The target is a GIY-YIG nuclease family protein from Vibrio: MQLLDEEWKGWSEWYRLTEVDLRAIPTDVAGTYIIACNESLSRAHGADDQGVLDIGESGNLRGRIRAFKRCATGESKKGHMAGWRYFSLGYHEIHPFESLWVCYRICDDKDAAYREEGRLLRAYVEQHYELPPLNYKFNWSQSESKKEAV

The starting design is a 63-residue minibinder: DLYEKLPKEESLKFVIEVYGDNDFSKKARELLVLPFDDEDNDGFMTKEEVLYFVKINEPLILQ

The predicted pose of the binder on its target:
């Protein structure tokens, strides 16, 4: 996923998912995040050398990242579909939980976080011709559905 | 219309319409409940998203 430097403004550093201090993120603030394994992943039309597994957003960013961790470690089967898929599809056997990284951006509100998620997902699909492997839902379908009246 | 937005019950019905009433579609529908319980879901999935969901979770459906 290739973005211009100004498009990364406001994003955190990359943290090991096991080491990220979620208390640095206030409760009930909206934001967007990326989970990556930082190894090359095979894609339908090449490779993703950054190893992006999941791009997501929430009105409660702190809680959303925590939910990913709980599902990805098998502690919970509910609350984060991508985390559940990481564990259930066996990604943890190839890309151990301890090798995962996260970065995030606090956004003004959920709508802003949703738009930021959409920007990242569209950039990913433009480069790799598919969603990140743990993503299950398109961000743009609501507006695209309204454009399909022919 | 692949972009038609479906609430939960219509999404489950759509799986039956596409795949038939069999063990595959039963398992797919059991998994499809989970996205609607995810806090990120607005209560709708397009037909395209439902088909994509089944595709990317096929290993779990077939196990």
């Amino acid at each position: 996923m290739q973005l211009l430097d100004e498009e990364w403004k406001g994003w955190s550093e990359w943290y090991r998912l096991t080491e990220v201090d979620l208390r640095a993120i206030p409760t009930d603030v909206a934001g967007t995040y990326i989970i990556a394994c930082n190894e090359s992943l095979s894609r339908a039309h090449g490779a993703d050398d950054q190893g992006v597994l999941d791009i997501g957003e929430s009105g409660n960013l702190r809680g959303r990242i925590r939910a990913f961790k709980r599902c990805a470690t098998g502690e919970s089967k509910k609350g984060h579909m991508a985390g559940w898929r990481y564990f259930s599809l066996g990604y943890h056997e190839i890309h151990p939980f301890e090798s995962l990284w996260v970065c995030y951006r606090i956004c003004d509100d959920k709508d802003a976080a949703y738009r930021e998620e959409g920007r990242l997902l569209r950039a990913y699909v433009e480069q790799h011709y598919e969603l990140p492997p743990l993503n299950y839902k398109f961000n743009w379908s609501q507006s695209e559905s309204k454009k399909e009246a022919v | 219309d692949l972009y038609e937005k479906l609430p939960k019950e219509e999404s489950l019905k759509f799986v039956i319409e596409v795949y038939g009433d069999n063990d595959f579609s039963k398992k797919a529908r059991e998994l499809l409940v989970l996205p609607f319980d995810d806090e990120d879901n607005d209560g709708f999935m397009t037909k395209e998203e439902v088909l994509y969901f089944v595709k990317i979770n096929e290993p779990l459906i077939l196990q």

The site combines a helical surface of the target, including Met81, Trp84, Arg85 and Leu89, with a loop carrying Tyr136, Lys137 and Phe138. The binder meets it with its second and third helices and the loop between them, which also reaches target Arg64. All structures and outcomes here are computed predictions, and none comes from an assay. Each design is built from, and compared with, the best so far, called the working design.

## Design 1: N57S

Should N57S, in the binder's third helix, count as a downgrade? No, it is a predicted upgrade and becomes the working design. Both asparagine and serine hydrogen-bond to target Arg85, and binder Asp38 and Met45 now also touch target Tyr136. The shorter side chain may keep the bond while letting the binder settle closer.

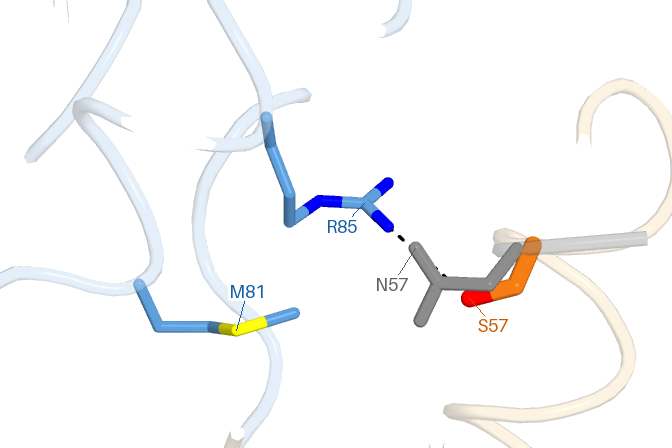
N57S, with the old side chain in gray, the new one in orange, and target Met81 and Arg85 in blue. Each close-up shows one of several predicted models, with close polar atoms joined by dashes; some don't hold up in repeat predictions, and the text doesn't count them.

## Design 2: I56M

I56M, one position earlier: keep or toss? Toss, since predicted binding worsens. Binder Ile56 rests against target Arg85 and Tyr136, and its backbone hydrogen-bonds to that arginine. The methionine design cannot be placed reliably on the target. Methionine is also hydrophobic, so isoleucine's compact, branched shape may be what matters.

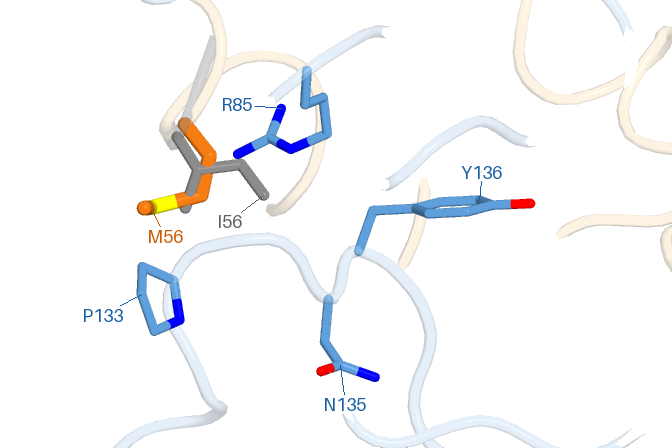
I56M beside target Arg85, Pro133, Asn135 and Tyr136.

## Design 3: V18E

If I introduce V18E in the first helix, does binding go down? No, it is predicted to hold about steady, and the working design keeps valine. Neither side chain makes lasting contact with the target, which probably explains why the added charge matters little.

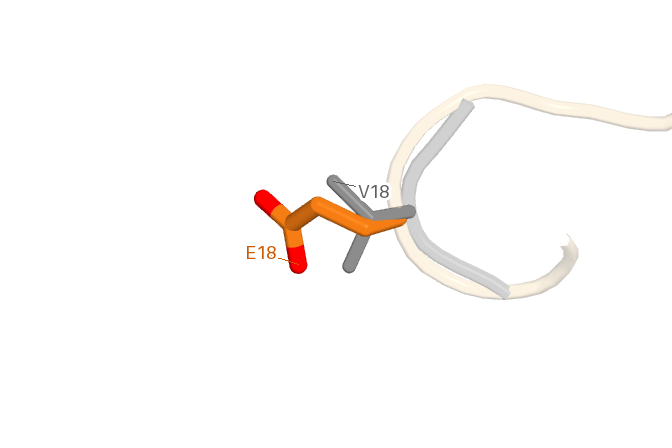
V18E, with no target residue close enough to draw.

## Design 4: V50I and I56Q

Is binding enhanced by V50I and I56Q together in the third helix? No, predicted binding is diminished, and neither is kept. Binder Val50 has no stable target contact, whereas Ile56 lies against target Arg85 and Tyr136. The new design's placement is uncertain. Putting polar glutamine at a hydrophobic contact is the likelier cause, but the two effects cannot be separated.

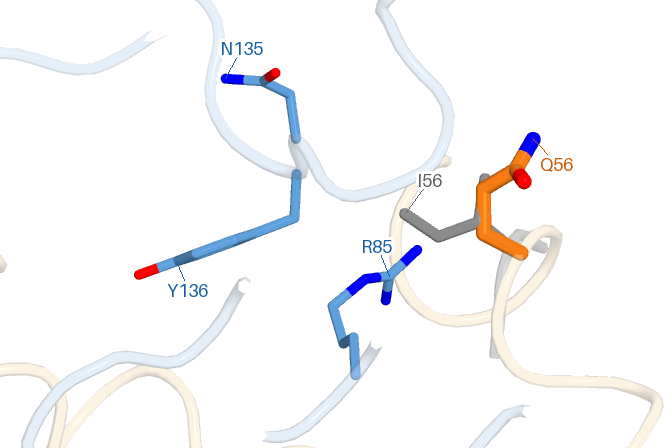
I56Q near target Arg85, Asn135 and Tyr136.

## Design 5: S57A

Is S57A a step down from the working design? Yes, a large one in the predictions, so serine stays. Alanine lacks the hydroxyl that serine offers target Arg85, and no dependable bound arrangement emerges. Since asparagine also bonds to that arginine, the position seems to need a hydrogen-bonding group, and small size alone is insufficient.

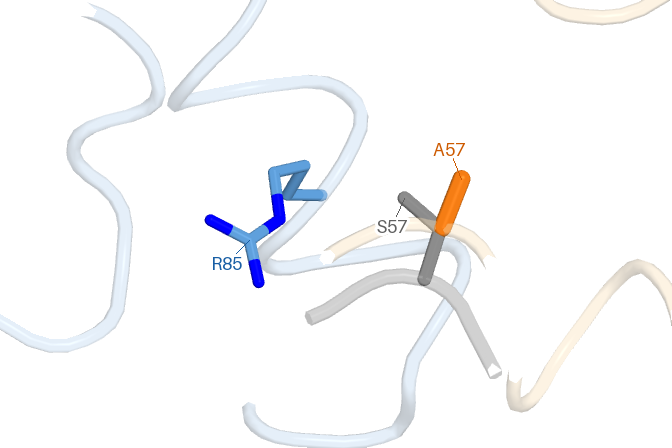
S57A next to target Arg85.

## Design 6: Y52A

Is Y52A, in the third helix, one to keep or toss? Toss, as computed binding is far worse. Binder Tyr52 nestles against target Leu131, Tyr136 and Phe138. The alanine complex is too uncertain to read, but a methyl group presumably leaves much of this hydrophobic patch uncovered.

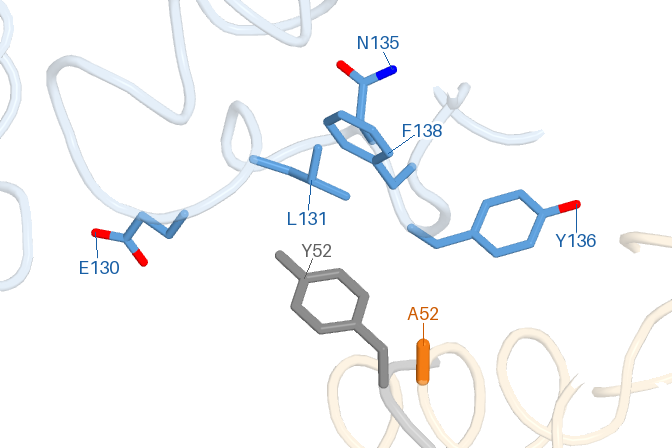
Y52A among target Leu131, Tyr136 and Phe138.

## Design 7: Y52L

If I make Y52L instead, does binding fall? Yes, predicted binding drops sharply, and tyrosine stays. Leucine offers more hydrophobic bulk than alanine, yet this design also lacks a trustworthy placement. Target Tyr136 and Phe138 may favor a broad, flat ring over an aliphatic partner.

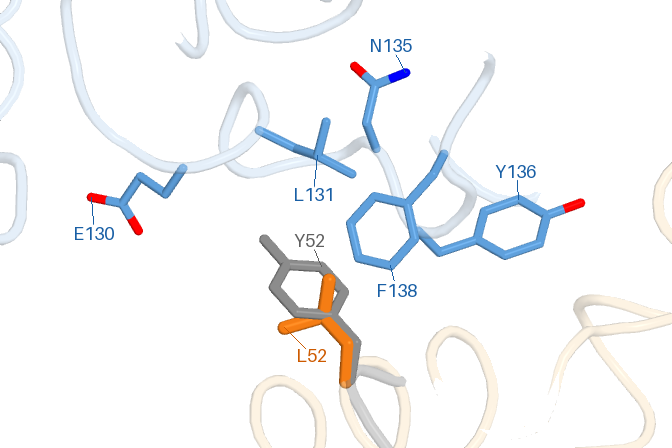
Y52L laid onto the earlier design's pose, near target Leu131, Tyr136 and Phe138.

## Design 8: P35F

Does P35F, in the second helix, strengthen binding? No, it weakens modelled binding and is set aside. Binder Pro35 tucks against target Met81 and Tyr136. There is no reliable picture of the phenylalanine contacts, but its ring may be too large for that space.

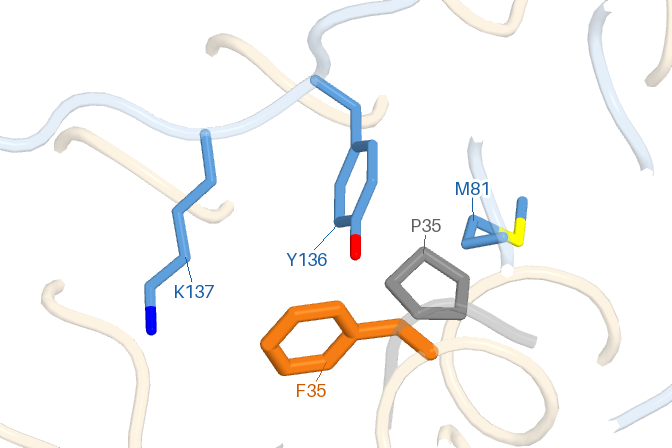
P35F beside target Met81, Tyr136 and Lys137.

## Design 9: D38P

Should D38P, in the binder's connecting loop, be considered a downgrade? Yes, a predicted downgrade, so aspartate stays. Binder Asp38 forms a salt bridge with target Arg64 and hydrogen-bonds to target Tyr136 and the Met81 backbone. Proline holds no consistent contact, and the binder shifts position. The carboxylate probably anchors the loop by tying these parts of the target together.

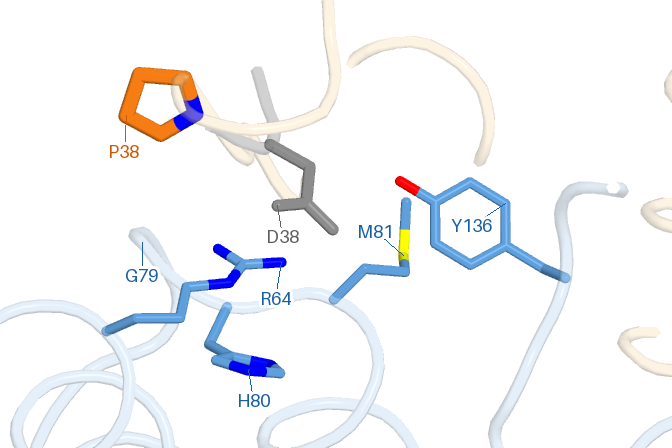
D38P with target Arg64, His80, Met81 and Tyr136.

## Design 10: D40G

D40G, in the same loop: keep or toss? Keep, because predicted binding improves greatly, making this the working design. Binder Asp40 touches target Arg64 but also sits near the negative charges of target Glu57 and Glu117. Glycine only grazes the arginine, and binder Leu31 loses contact with target Trp84. Relief from charge repulsion probably outweighs those losses, and glycine's flexibility may help too.

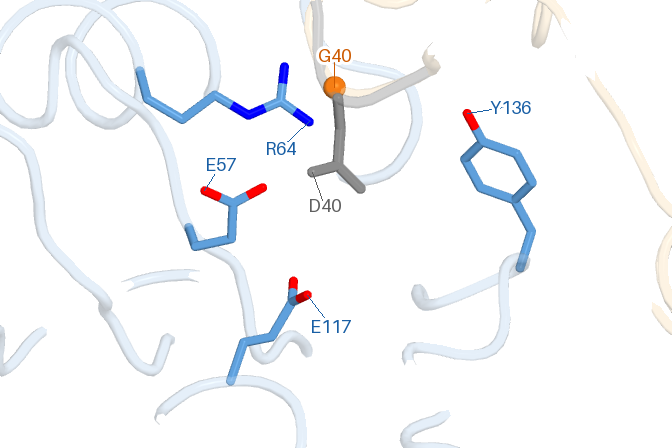
D40G near target Glu57, Arg64, Glu117 and Tyr136.

## Design 11: E49D

If I add E49D in the third helix, does binding go down? No, it is predicted to go up, and the mutation is carried forward. Binder Glu49 touches target Lys137 and Phe138, forming a salt bridge with the first and a hydrogen bond to the backbone of the second. Aspartate keeps that hydrogen bond and still touches the lysine, but gives up the salt bridge.

Target Lys137 instead gains a hydrogen bond from binder Asn41 and a salt bridge with binder Asp42. The shorter acid may free the lysine to engage the binder's loop.

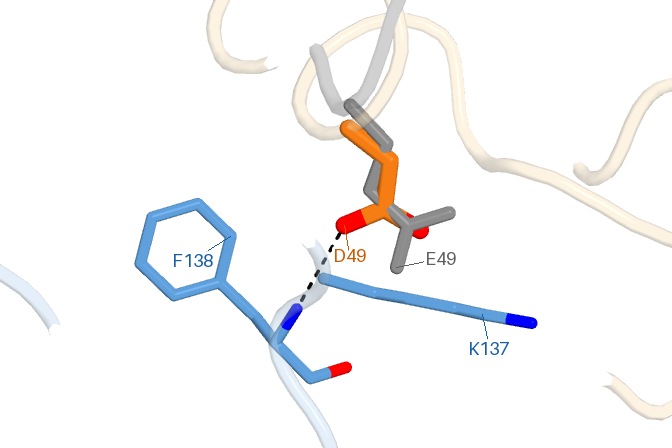
E49D beside target Lys137 and Phe138.

## Design 12: E48F

Is binding enhanced by the neighboring mutation E48F? No, computed binding is essentially unaltered, so glutamate stays. Both side chains touch target Phe138, and the new ring also reaches target Trp140, as does binder Tyr3. However, binder Asp42 trades target Lys137 for Lys110 and nears the like-charged Glu57. Binder Tyr52 also loses target Tyr136, and binder Ile56 loses its backbone bond to target Arg85. The gains and losses plausibly cancel.

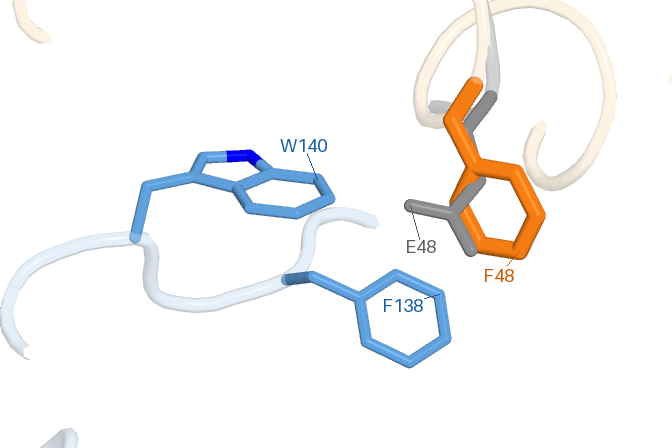
E48F with target Phe138 and Trp140.

## Design 13: F44Y

Is F44Y, in the connecting loop, a downgrade? No, it is predicted to be a lateral move, and it is not adopted here. Either residue hydrogen-bonds to target Lys137 through its own backbone, and the added hydroxyl finds no target partner in this design.

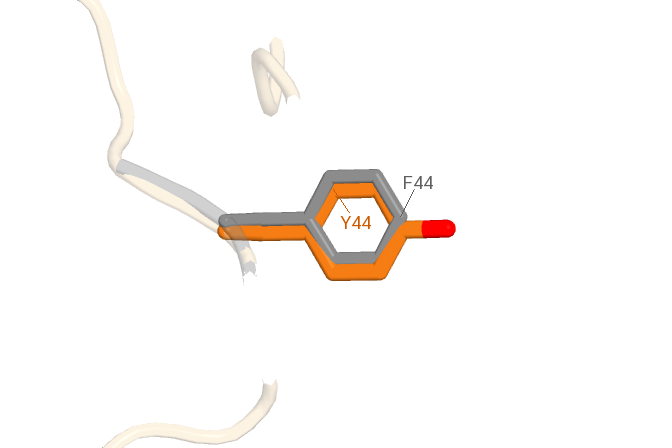
F44Y, with no target residue near enough to be shown.

## Design 14: P35R

Should P35R be kept or tossed? Tossed, because modelled binding worsens greatly. Arginine retains proline's contact with target Tyr136, but loses Met81 and brings a positive charge close to target Lys137. Binder Leu34 leaves target Met81 and Trp84, and binder Asn41 loses its bond to the lysine. New loop contacts with target His80 and Arg64 apparently cannot compensate. As with phenylalanine, bulk is a likely problem, here compounded by repulsion.

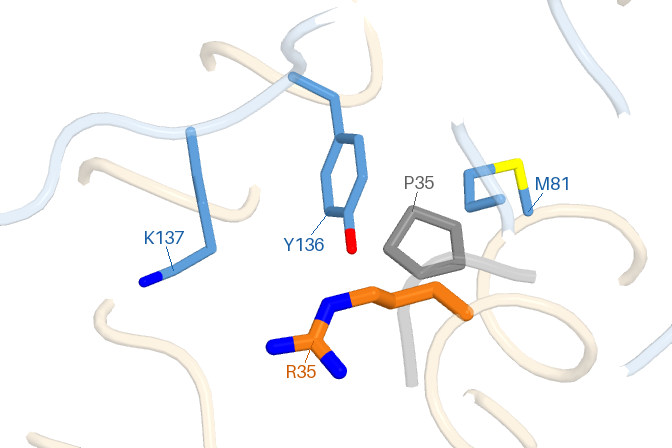
P35R near target Met81, Tyr136 and Lys137.

## Design 15: I56N

If I introduce I56N, does binding drop? Yes, it drops in the prediction, so isoleucine remains. Asparagine preserves the backbone hydrogen bond to target Arg85 but loses isoleucine's snug fit against Arg85 and Tyr136. Binder Pro59 picks up target Leu89, seemingly too little to replace that nonpolar contact.

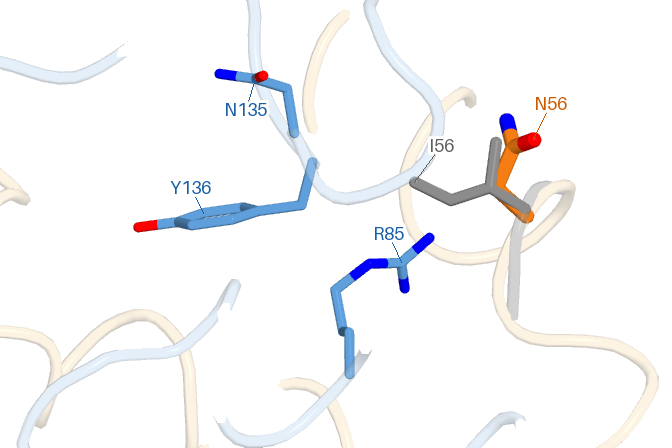
I56N beside target Arg85, Asn135 and Tyr136.

## Design 16: L60W

Does L60W, late in the third helix, enhance binding? No, predicted binding is diminished, and leucine is retained. Binder Leu60 spans target Trp84, Ser88 and Leu89, while tryptophan reaches only Leu89. Binder Leu34 also loses target Trp84, and binder Ile56 parts from target Arg85. The large ring may pry this end of the interface apart.

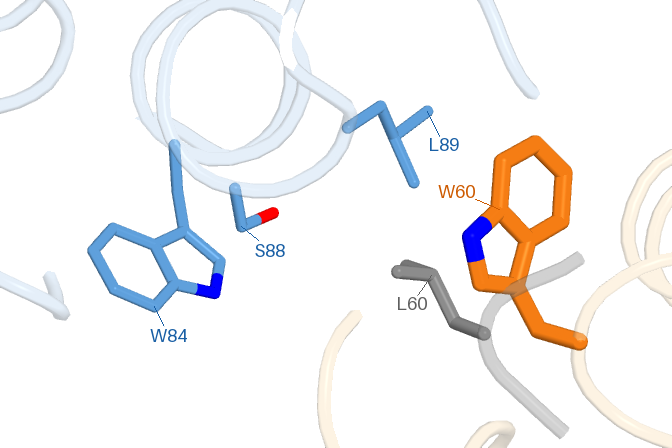
L60W with target Trp84, Ser88 and Leu89.

## Design 17: Y52M

Should Y52M count as a downgrade? Yes, the computed loss is large, and tyrosine stays. Methionine still touches target Leu131, Tyr136 and Phe138, and even adds Lys137. It lacks the hydrogen bond that binder Tyr52 now makes to the backbone of target Leu131. Taken with the alanine and leucine results, this suggests a need for tyrosine's ring, its hydroxyl or both.

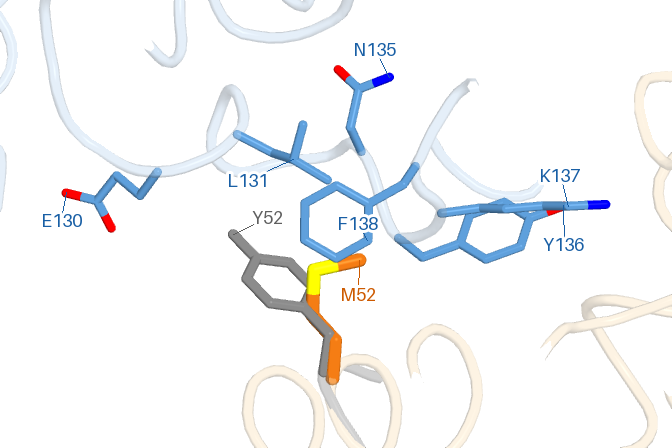
Y52M among target Leu131, Tyr136, Lys137 and Phe138.

## Design 18: I56D

I56D: keep or toss? Toss, as predicted binding is much worse. Aspartate forms a salt bridge with target Arg85, but isoleucine's contacts with Arg85 and Tyr136 disappear, along with binder Ser57's hydrogen bond to the arginine. The acid may divert the arginine from that bond. An attractive charge pair appears a poor substitute for a hydrophobic fit here.

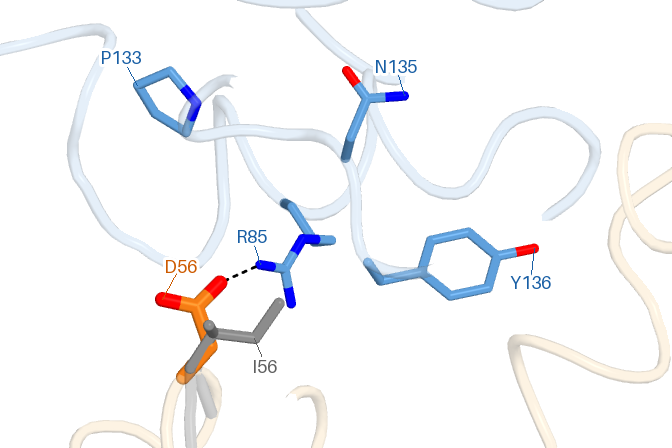
I56D near target Arg85, Pro133, Asn135 and Tyr136.

## Design 19: P35A and F44Y

If I combine P35A and F44Y, does binding go down? No, predicted binding rises, and both join the working design. Binder Ala35 keeps proline's contacts with target Met81 and Tyr136 and adds a hydrogen bond from its backbone to that tyrosine. Binder Tyr44 keeps its backbone bond to target Lys137, now lies against that lysine, and hydrogen-bonds to target Tyr114.

Elsewhere, binder Leu31 regains target Trp84, binder Asp38 touches target His80, and binder Glu48 hydrogen-bonds to target Trp140. Binder Ile56 loses its backbone bond to target Arg85. Since F44Y alone changes little, the gain appears to need P35A, either by itself or in cooperation with the tyrosine. Alanine may fit the tight space while relaxing proline's constraint on the backbone.

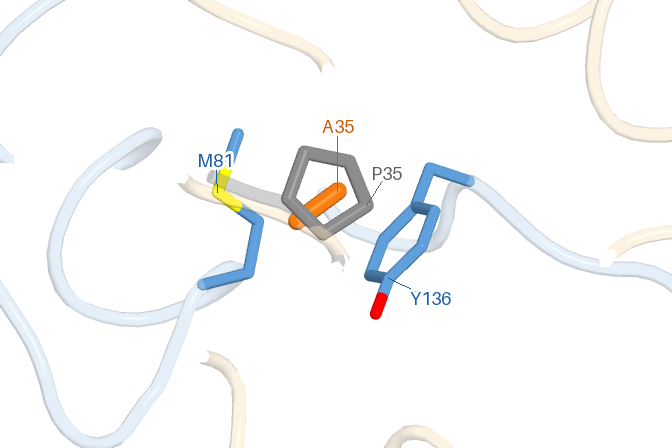
P35A beside target Met81 and Tyr136.

## The resulting binder

Design 19 is the best overall, with far better predicted binding than the start and a confidently modelled interface. It carries P35A, D40G, F44Y, E49D and N57S.

Its sequence is: DLYEKLPKEESLKFVIEVYGDNDFSKKARELLVLAFDDEGNDGYMTKEDVLYFVKISEPLILQ

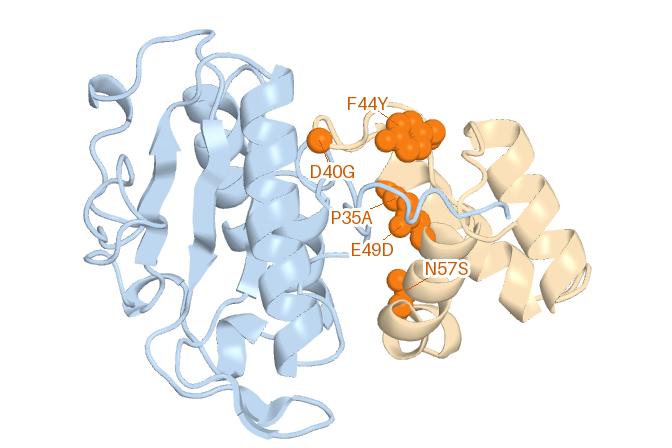
The whole final complex, with the target in pale blue, the binder in pale orange, and side chains that differ from the start as orange spheres.

## What does this target want from a binder?

On the binder's third helix, the predictions favor tyrosine at 52 against target Leu131, Tyr136 and Phe138. They favor isoleucine at 56 and a small hydrogen-bonding serine at 57 around target Arg85, with leucine at 60 beside target Trp84 and Leu89. On the second helix, position 35 does best when small, with alanine preferred alongside binder Tyr44. Binder Leu31, Leu34 and Phe53 add hydrophobic contacts, though alternatives are untested.

Charge is favored in specific places: aspartate at 38 for target Arg64, the shorter acid at 49 by the backbone of target Phe138, and uncharged glycine at 40 near target Glu57 and Glu117. The predictions argue against bulk or positive charge at 35, proline at 38, aliphatic residues at 52, methionine or polar residues at 56, loss of the hydrogen bond at 57, and tryptophan at 60.